# A nanobody against a DUF86 domain-containing protein

The target is a DUF86 domain-containing protein from Actinomycetota.

Target sequence: MVDTDRVRRLLVMLERYRDLLAEDAPDPFRRRHLVQTAAQICIDLANHVIAADGHRTPRDYGDAFRVLAEVGVLDDGLAGRMIALAGARNLIVHLYAEVDDELLARSIRDGGLDDLGAFAARIAALAA

Starting nanobody, numbered sequentially along the chain: EVQLVESGGGLVQAGGSLRLSCVASGITEPLLIMAWYRQPPGNERDWVATIVGSSTAYADSVKGRFTVSRDNAKNTLYLQMNSLEPEDTATYYCWDLDNKIWGQGTLVTVSS

The predicted pose of the binder on its target:
Amino acid sequence: MVDTDRVRRLLVMLERYRDLLAEDAPDPFRRRHLVQTAAQICIDLANHVIAADGHRTPRDYGDAFRVLAEVGVLDDGLAGRMIALAGARNLIVHLYAEVDDELLARSIRDGGLDDLGAFAARIAALAA
Amino acid sequence: EVQLVESGGGLVQAGGSLRLSCVASGITEPLLIMAWYRQPPGNERDWVATIVGSSTAYADSVKGRFTVSRDNAKNTLYLQMNSLEPEDTATYYCWDLDNKIWGQGTLVTVSS
């Protein structure tokens, strides 16, 4: 059973980061940090749900979203896009010289914000 | 104290539309995370839709037919229900995750 107070706090923070990413911010390093943190919040939410409901232990951060798709929390399309978000987070953290800031900006603008919101709304539905 | 009051239920023919409202009172700031649930006669309460900020999610059975929205100035959550089917017959409840409070429900009956 999920910890509803923890889920609420993480969802509030995720919404704050979505708002910051939606602002017209010209600083690519600020964008990297915002994406990294938003992705980490999503990973933490996924892992919390997985542990609370006793699902399969994920092998890596992206696999957490595969587990949520396997159990019907996420559809395959959204799960795939959240797996890509985990990949972007890993690139920012471990291979920061390889980050394509223009691609990152386009990805956020062209659906990434909506994906974060859709994920948030699906997780919130589990807390009732 | 926070209270949720649903309204807008009633009897409607299949294919029709209805808009439910849920008014929150006793709050000091807008609610972030709210949802609609429904309880069909003789059954368990089922999730219908959730709103987090401006982001929404829907149960598969209502996707494309129902729309959740809100007006923060009026502290009101809405559920627009279109293309209603007899299987949508239920008592509809508003849920506020922030305060962990249910409304008392509003009955929707869809006749064939």
């Amino acid at each position: 059973m999920v910890d509803t107070d923890r889920v609420r706090r993480l969802l509030v923070m995720l919404e704050r980061y979505r708002d910051l990413l939606a602002e017209d911010a010209p600083d690519p390093f600020r964008r990297r940090h915002l994406v990294q943190t938003a992705a980490q919040i999503c990973i933490d939410l996924a892992n919390h749900v997985i542990a609370a409901d006793g699902h399969r232990t994920p092998r890596d951060y992206g696999d957490a979203f595969r587990v949520l798709a396997e159990v019907g929390v996420l559809d395959d399309g959204l799960a795939g896009r959240m797996i890509a978000l985990a990949g972007a987070r890993n690139l920012i953290v471990h291979l920061y010289a390889e980050v394509d800031d223009e691609l990152l900006a386009r990805s956020i603008r062209d659906g990434g914000l909506d994906d974060l919101g859709a994920f948030a709304a699906r997780i919130a539905a589990l807390a009732a | 104290e926070v209270q949720l009051v649903e309204s807008g239920g009633g009897l409607v023919q299949a294919g029709g539309s209805l808009r439910l409202s849920c008014v929150a009172s006793g709050i000091t700031e807008p609610l972030l995370i709210m949802a609609w649930y429904r309880q069909p006669p003789g059954n368990e309460r089922d999730w219908v839709a959730t709103i987090v900020g401006s982001s929404t999610a829907y149960a598969d059975s209502v996707k494309g037919r129902f729309t959740v929205s809100r007006d923060n100035a009026k502290n009101t959550l809405y559920l627009q229900m279109n293309s209603l089917e007899p299987e949508d017959t239920a008592t509809y409840y508003c849920w506020d995750l922030d305060n962990k409070i249910w409304g008392q429900g509003t009955l929707v009956t869809v006749s064939s």

All structures and binding outcomes here are computed predictions, and none has been tested by experiment.

## CDR3 and the loops beside it

The first mutant is D98→A, in the binder's CDR3, and this form is predicted to grip the target less tightly than the starting design. D98 makes a salt bridge with target R8. Alanine has no charge to offer the arginine, and the mutant has no reliable bound pose, which suggests that the ion pair helps locate the binder. The starting design remains the incumbent.

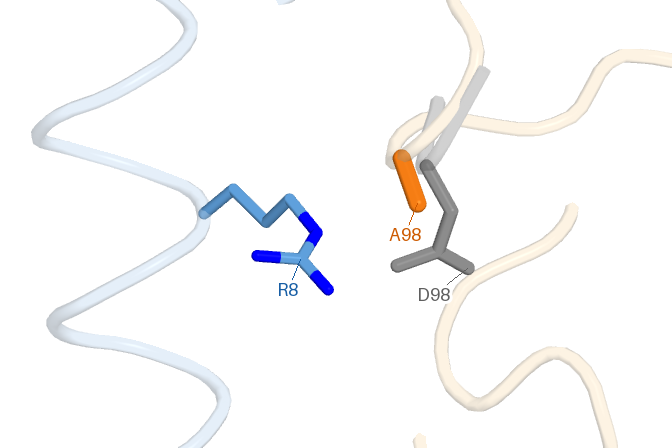
D98→A beside target R8, with the old side chain in gray, the new one in orange and target residues in blue. Dashes in these pictures mark polar contacts in a single prediction; the text goes by what most predictions agree on, which may be fewer bonds.

The next mutant combines L32→F in CDR1 with S55→G in CDR2, and the predicted effect on binding is strongly favorable. L32 rests against target V12 and E15, while the larger phenylalanine also reaches L11. Glycine gives up the hydrogen bond from S55 to target R18 and only grazes R18, G117 and A121. However, binder S54 now hydrogen-bonds to R18 and, through its backbone, to target E15, and binder K63 gains a salt bridge with target D75.

The binder seems to settle into a better fit, although this mutant cannot apportion the credit. Both mutations pass into the new incumbent.

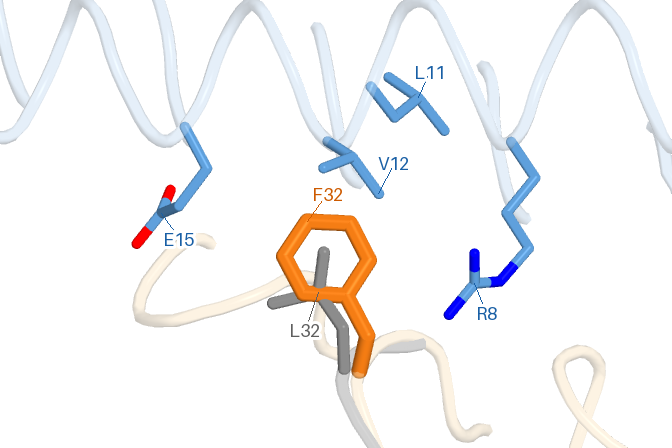
L32→F with target R8, L11, V12 and E15.

With D98→E, predicted affinity is compromised. Glutamate keeps both the packing and the salt bridge with target R8, but binder Y37 loses its hydrogen bond to the backbone of target A125, and binder K100 loses its salt bridge with target D5. The extra methylene may preserve the local ion pair at the cost of shifting the binder elsewhere. D98 is retained.

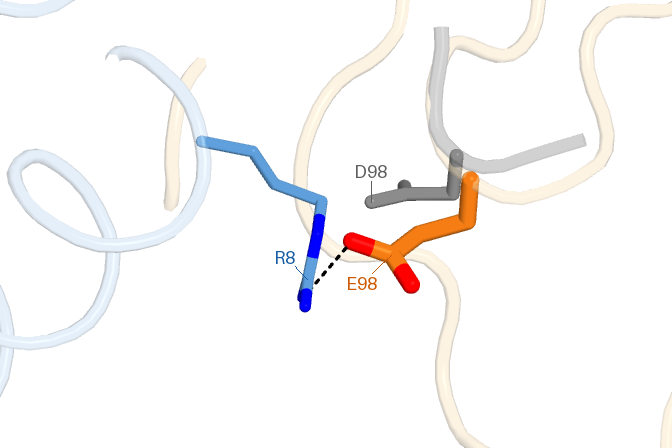
D98→E with target R8.

## The CDR2 turn

After G55→F, the modelled interface is plausibly much less stable. The binder's G55 lies lightly against target R18, G117 and A121, whereas the phenylalanine mutant cannot be placed with confidence. A turn this close to the target helices probably has no room for a ring, and it may also need backbone angles that glycine adopts most easily. The incumbent keeps G55.

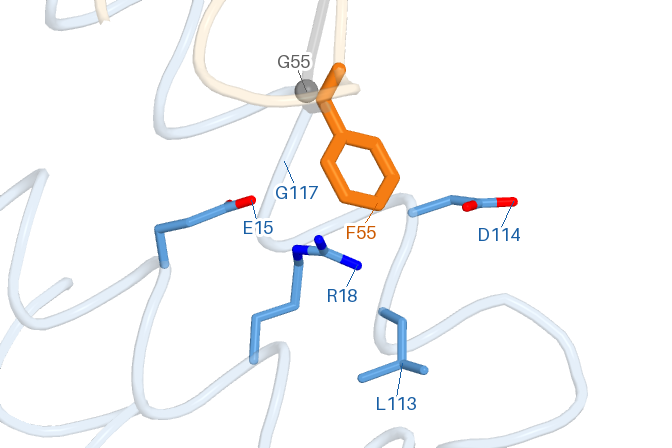
G55→F among target E15, R18, L113, D114 and G117.

At the neighboring binder position, T56→Q reads as a probable loss in predicted affinity. Threonine and glutamine both just brush target G117, A118 and A121, so the longer polar side chain finds no new partner. The contacts do not explain the loss, and the mutation is discarded.

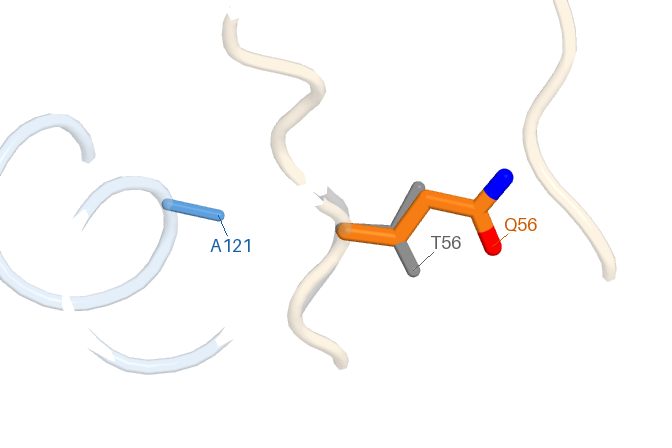
T56→Q near target A121.

## CDR1, CDR3 and the target's N-terminal helix

The P30→F, F32→S form of the binder is predicted to grip the target far less tightly. P30 only skims target R8, and phenylalanine in its place makes no lasting contact. Serine at 32 merely grazes target V12, where F32 covers L11, V12 and E15. The backbone hydrogen bond from binder S54 to E15 also disappears. Uncovering the nonpolar patch is a likely cost, but removing proline may unsettle the loop as well, and the two effects cannot be separated. Neither mutation is kept.

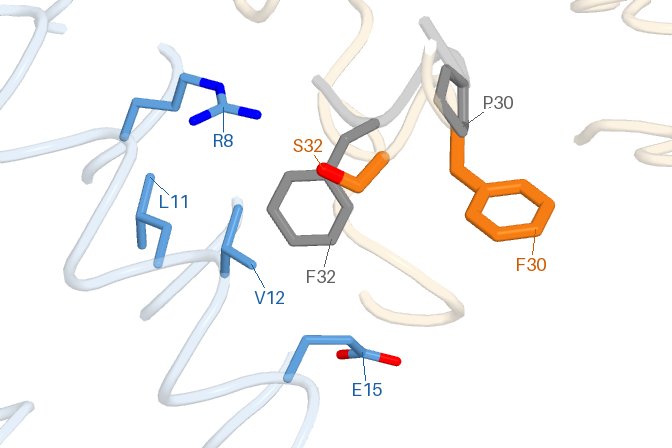
P30→F and F32→S with target R8, L11, V12 and E15.

The computed effect of D98→Y on binding is detrimental. Tyrosine still lies against target R8, as aspartate does, but cannot form the salt bridge. Taken with the alanine and glutamate mutants, this suggests that both the charge and the short reach of aspartate matter. The incumbent is unchanged.

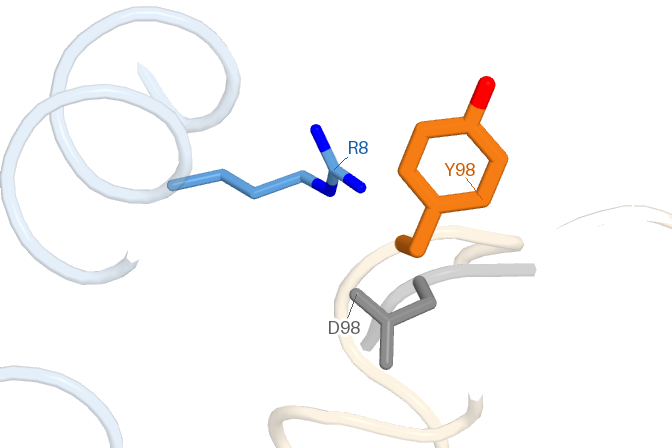
D98→Y with target R8.

With I33→A, in CDR1, predicted affinity is improved. Isoleucine packs against target R8 and L11, while alanine leaves both and makes only a glancing contact with target A124. The neighboring CDR3 contacts rearrange: binder W95 takes over target A127 from binder L97, and binder K100 comes to rest on target T4.

A side chain can touch the target and still obstruct a better arrangement. Here the branched isoleucine may hold the surfaces apart, so that trimming it lets CDR3 sit more snugly. This mutant becomes the incumbent.

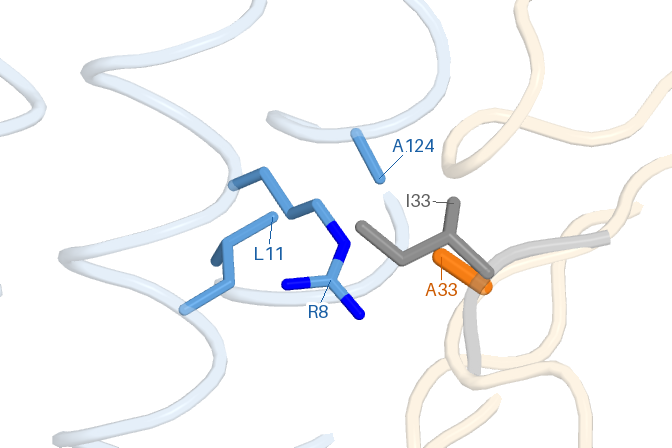
I33→A with target R8, L11 and A124.

## CDR2 against the alanine-rich helix

The interface after T50→V is plausibly far less stable in the prediction. In the incumbent, binder T50 packs against target A121, but the valine mutant has no dependable pose. Valine is nearly the same shape as threonine, with a methyl group replacing the hydroxyl. The result therefore suggests that the position needs a polar group, despite the nonpolar side chain it faces. T50 stays.

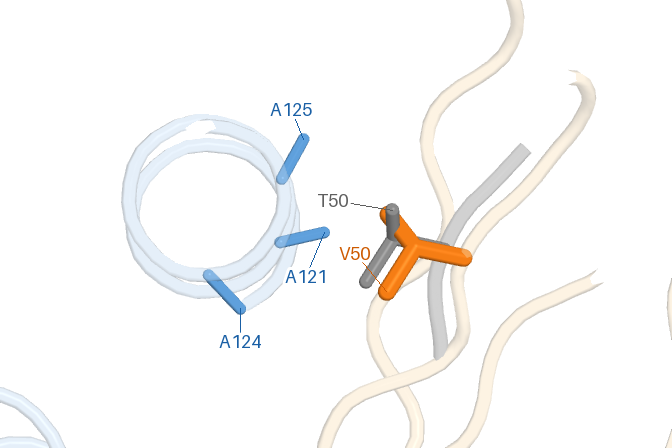
T50→V with target A121, A124 and A125.

V52→Y probably brings a large loss in predicted affinity. Binder V52 fits against target A120 and A121, and no convincing complex emerges with tyrosine. Alanines let a partner approach close to the helix backbone, so a compact valine can fill the available space where an aromatic ring would likely clash. The mutation is dropped.

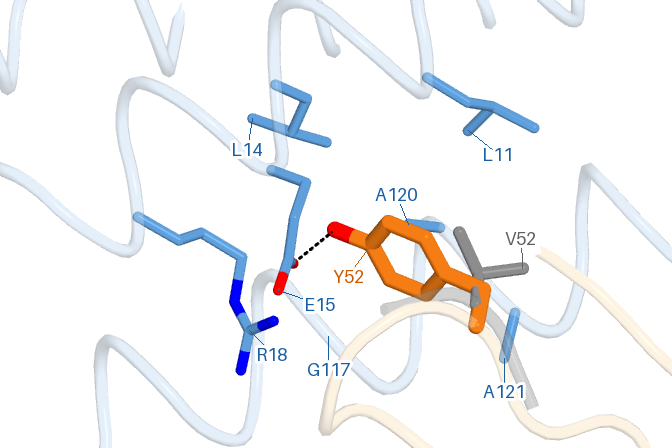
V52→Y surrounded by target L11, L14, E15, R18, G117, A120 and A121.

## Binder positions 32 and 55

The binder carrying both F32→L and G55→L is predicted to hold the target much more weakly. The incumbent's F32 covers target L11, V12 and E15, and its G55 sits close to target R18, G117 and A121. With the two leucines, the pose becomes uncertain. The earlier G55→F result casts suspicion on bulk at 55, but a double mutant cannot settle the matter alone. The incumbent stands.

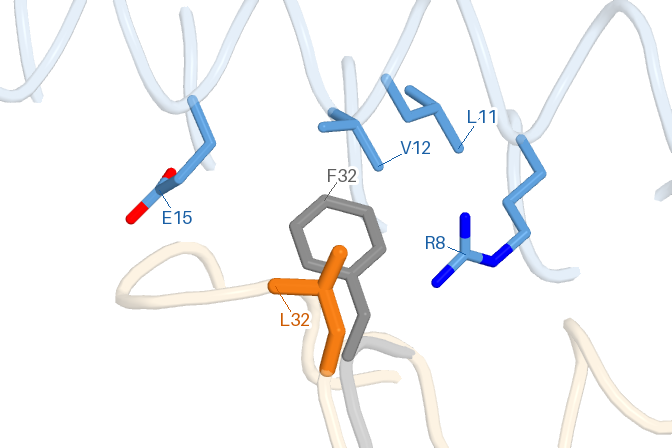
F32→L, with the mutant laid onto the earlier design's pose, beside target R8, L11, V12 and E15.

Made alone, F32→L has a neutral effect on predicted binding. Leucine now contacts the same target residues as phenylalanine, L11, V12 and E15, so in this background the patch seems to need a sizeable hydrophobic group without requiring a ring. This points to G55→L as the main liability in the preceding mutant. With nothing gained, F32 is retained.

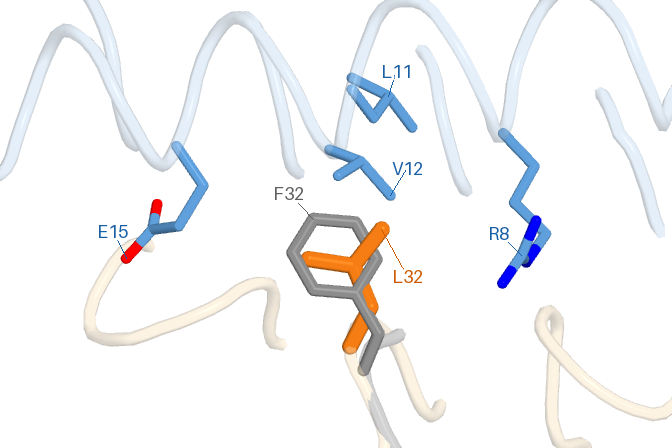
F32→L with target R8, L11, V12 and E15.

With G55→S, which restores the starting residue, predicted affinity is compromised. Serine again hydrogen-bonds to target R18 and packs on target G117, where glycine hardly touches either. These added contacts evidently do not repay the cost of a side chain, perhaps crowding or strain in the turn. Together with the neutral F32→L reversion, this suggests that S55→G supplies much of the earlier double mutant's gain, although the background now includes A33. Glycine stays.

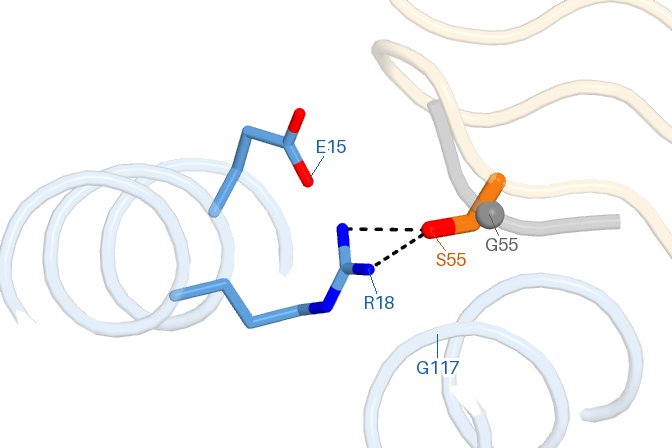
G55→S with target E15, R18 and G117.

After F32→Y together with G55→S, the modelled interface is plausibly much less stable. The packing of F32 on target L11, V12 and E15 and the close approach of G55 give way to an unresolved pose. G55→S alone is less damaging and leaves a defined complex, so tyrosine appears to add to the harm, perhaps because its hydroxyl fits poorly at the patch. Tyrosine is not tested alone, and neither mutation is carried forward.

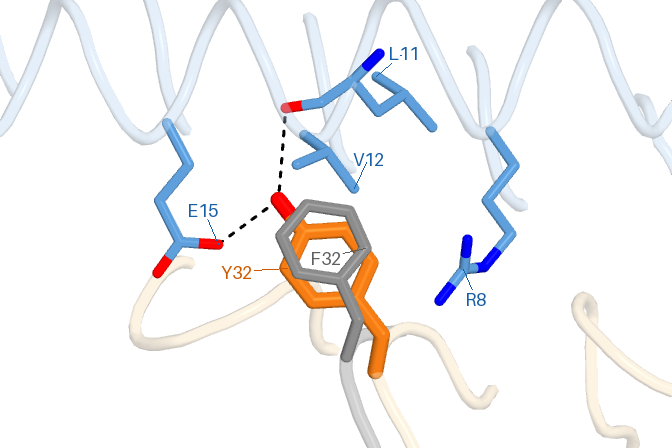
F32→Y with target R8, L11, V12 and E15.

## Along the CDR2 face

T50→S reads as a probable gain in predicted affinity. Serine keeps threonine's packing on target A121 and adds a hydrogen bond to that residue's backbone. Losing the methyl group plausibly frees the hydroxyl to approach the helix. This agrees with T50→V, which removes the hydroxyl and keeps the branching, and which fares badly. The serine mutant is the new incumbent.

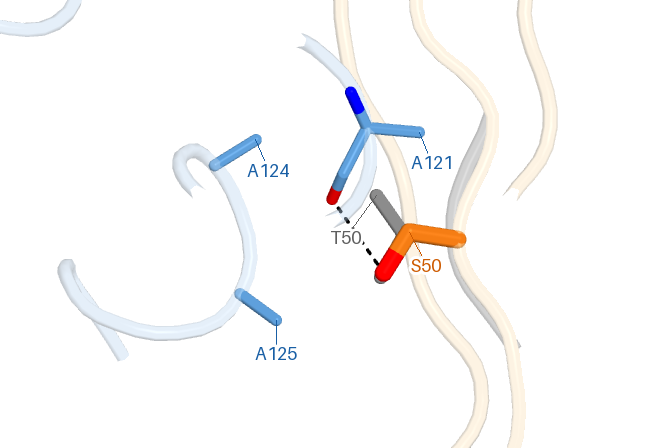
T50→S with target A121, A124 and A125.

The T56→L, D98→E form is expected to grip the target about as tightly as the incumbent. Leucine, like threonine, only brushes target G117, A118 and A121. Glutamate still packs on target R8 but loses the salt bridge, while binder S54 regains a backbone hydrogen bond to target E15. Since D98→E alone is unfavorable in an earlier background, either leucine or the intervening mutations may offset its cost. The incumbent keeps T56 and D98.

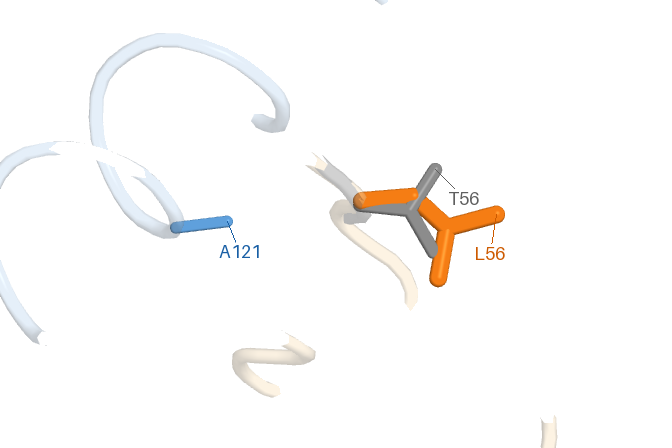
T56→L near target A121.

Pairing V52→Y with D98→W has a strongly detrimental effect on computed binding. The mutations replace the valine packed on target A120 and A121 and the aspartate paired with target R8, and the mutant finds no well-defined pose. V52→Y alone has the same consequence earlier and could account for the result, so little can be concluded about tryptophan. Both are set aside.

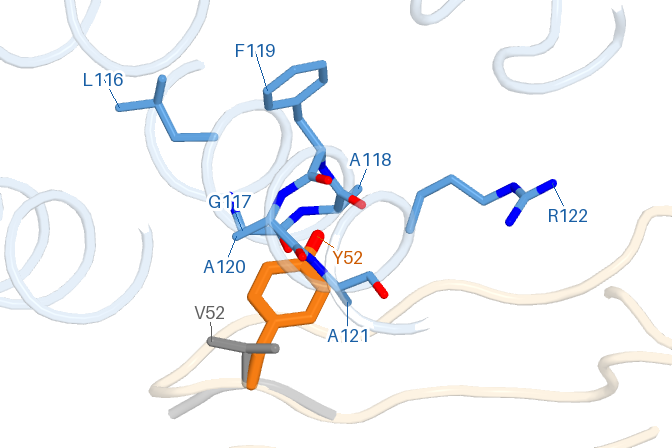
V52→Y, with the mutant laid onto the earlier design's pose, beside target residues L116 to R122.

With S54→N, predicted affinity is essentially unaltered. Serine and asparagine at this CDR2 position each hydrogen-bond to target R18. Both can offer an oxygen to the arginine, which probably makes them interchangeable here. The incumbent retains S54.

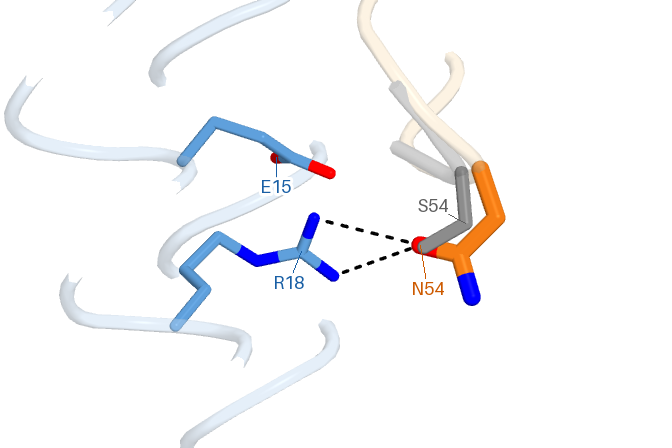
S54→N with target E15 and R18.

## What the target asks of a binder

The best design carries L32→F, I33→A, T50→S and S55→G. It is predicted to bind far better than the starting nanobody, and its interface is modelled with confidence.

Final sequence: EVQLVESGGGLVQAGGSLRLSCVASGITEPLFAMAWYRQPPGNERDWVASIVGSGTAYADSVKGRFTVSRDNAKNTLYLQMNSLEPEDTATYYCWDLDNKIWGQGTLVTVSS

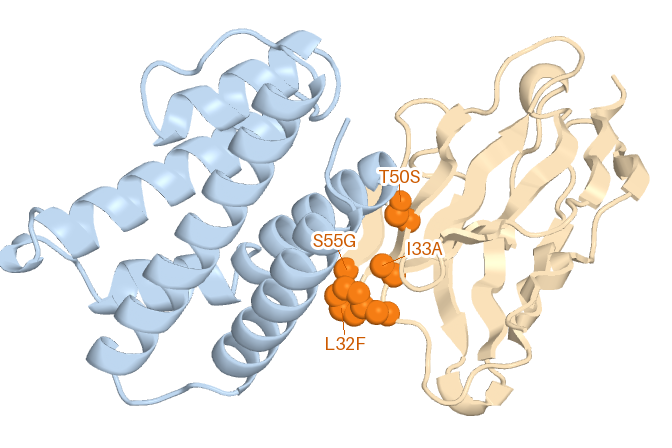
The whole final complex, with the target in pale blue, the binder in pale orange and the side chains that differ from the start as orange spheres.

Along the target's N-terminal helix, the predictions favor hydrophobic cover flanked by polar partners. Binder position 32 suits phenylalanine or leucine over target L11, V12 and E15, with a small alanine next door at 33. Aspartate at binder 98 is the preferred partner for target R8, and serine or asparagine at binder 54 serves target R18. Binder K100 pairs with target D5, though it is never varied.

Against the alanine-rich C-terminal helix, the predictions favor small residues that allow a close approach: serine at binder 50 to reach the backbone of target A121, valine at 52 and glycine at 55. Binder Y37, W47, A57, W95 and W102 complete this face, and binder K63 pairs with target D75 despite the like charge of binder D60 nearby. None of these supporting residues is tested by mutation.

The changes to avoid, according to the predictions, are any of the tested side chains at 55, an aromatic ring at 52, loss of the hydroxyl at 50, loss of the charge at 98 and glutamine at 56. Serine and tyrosine at 32 are also suspect, although each appears only in a double mutant.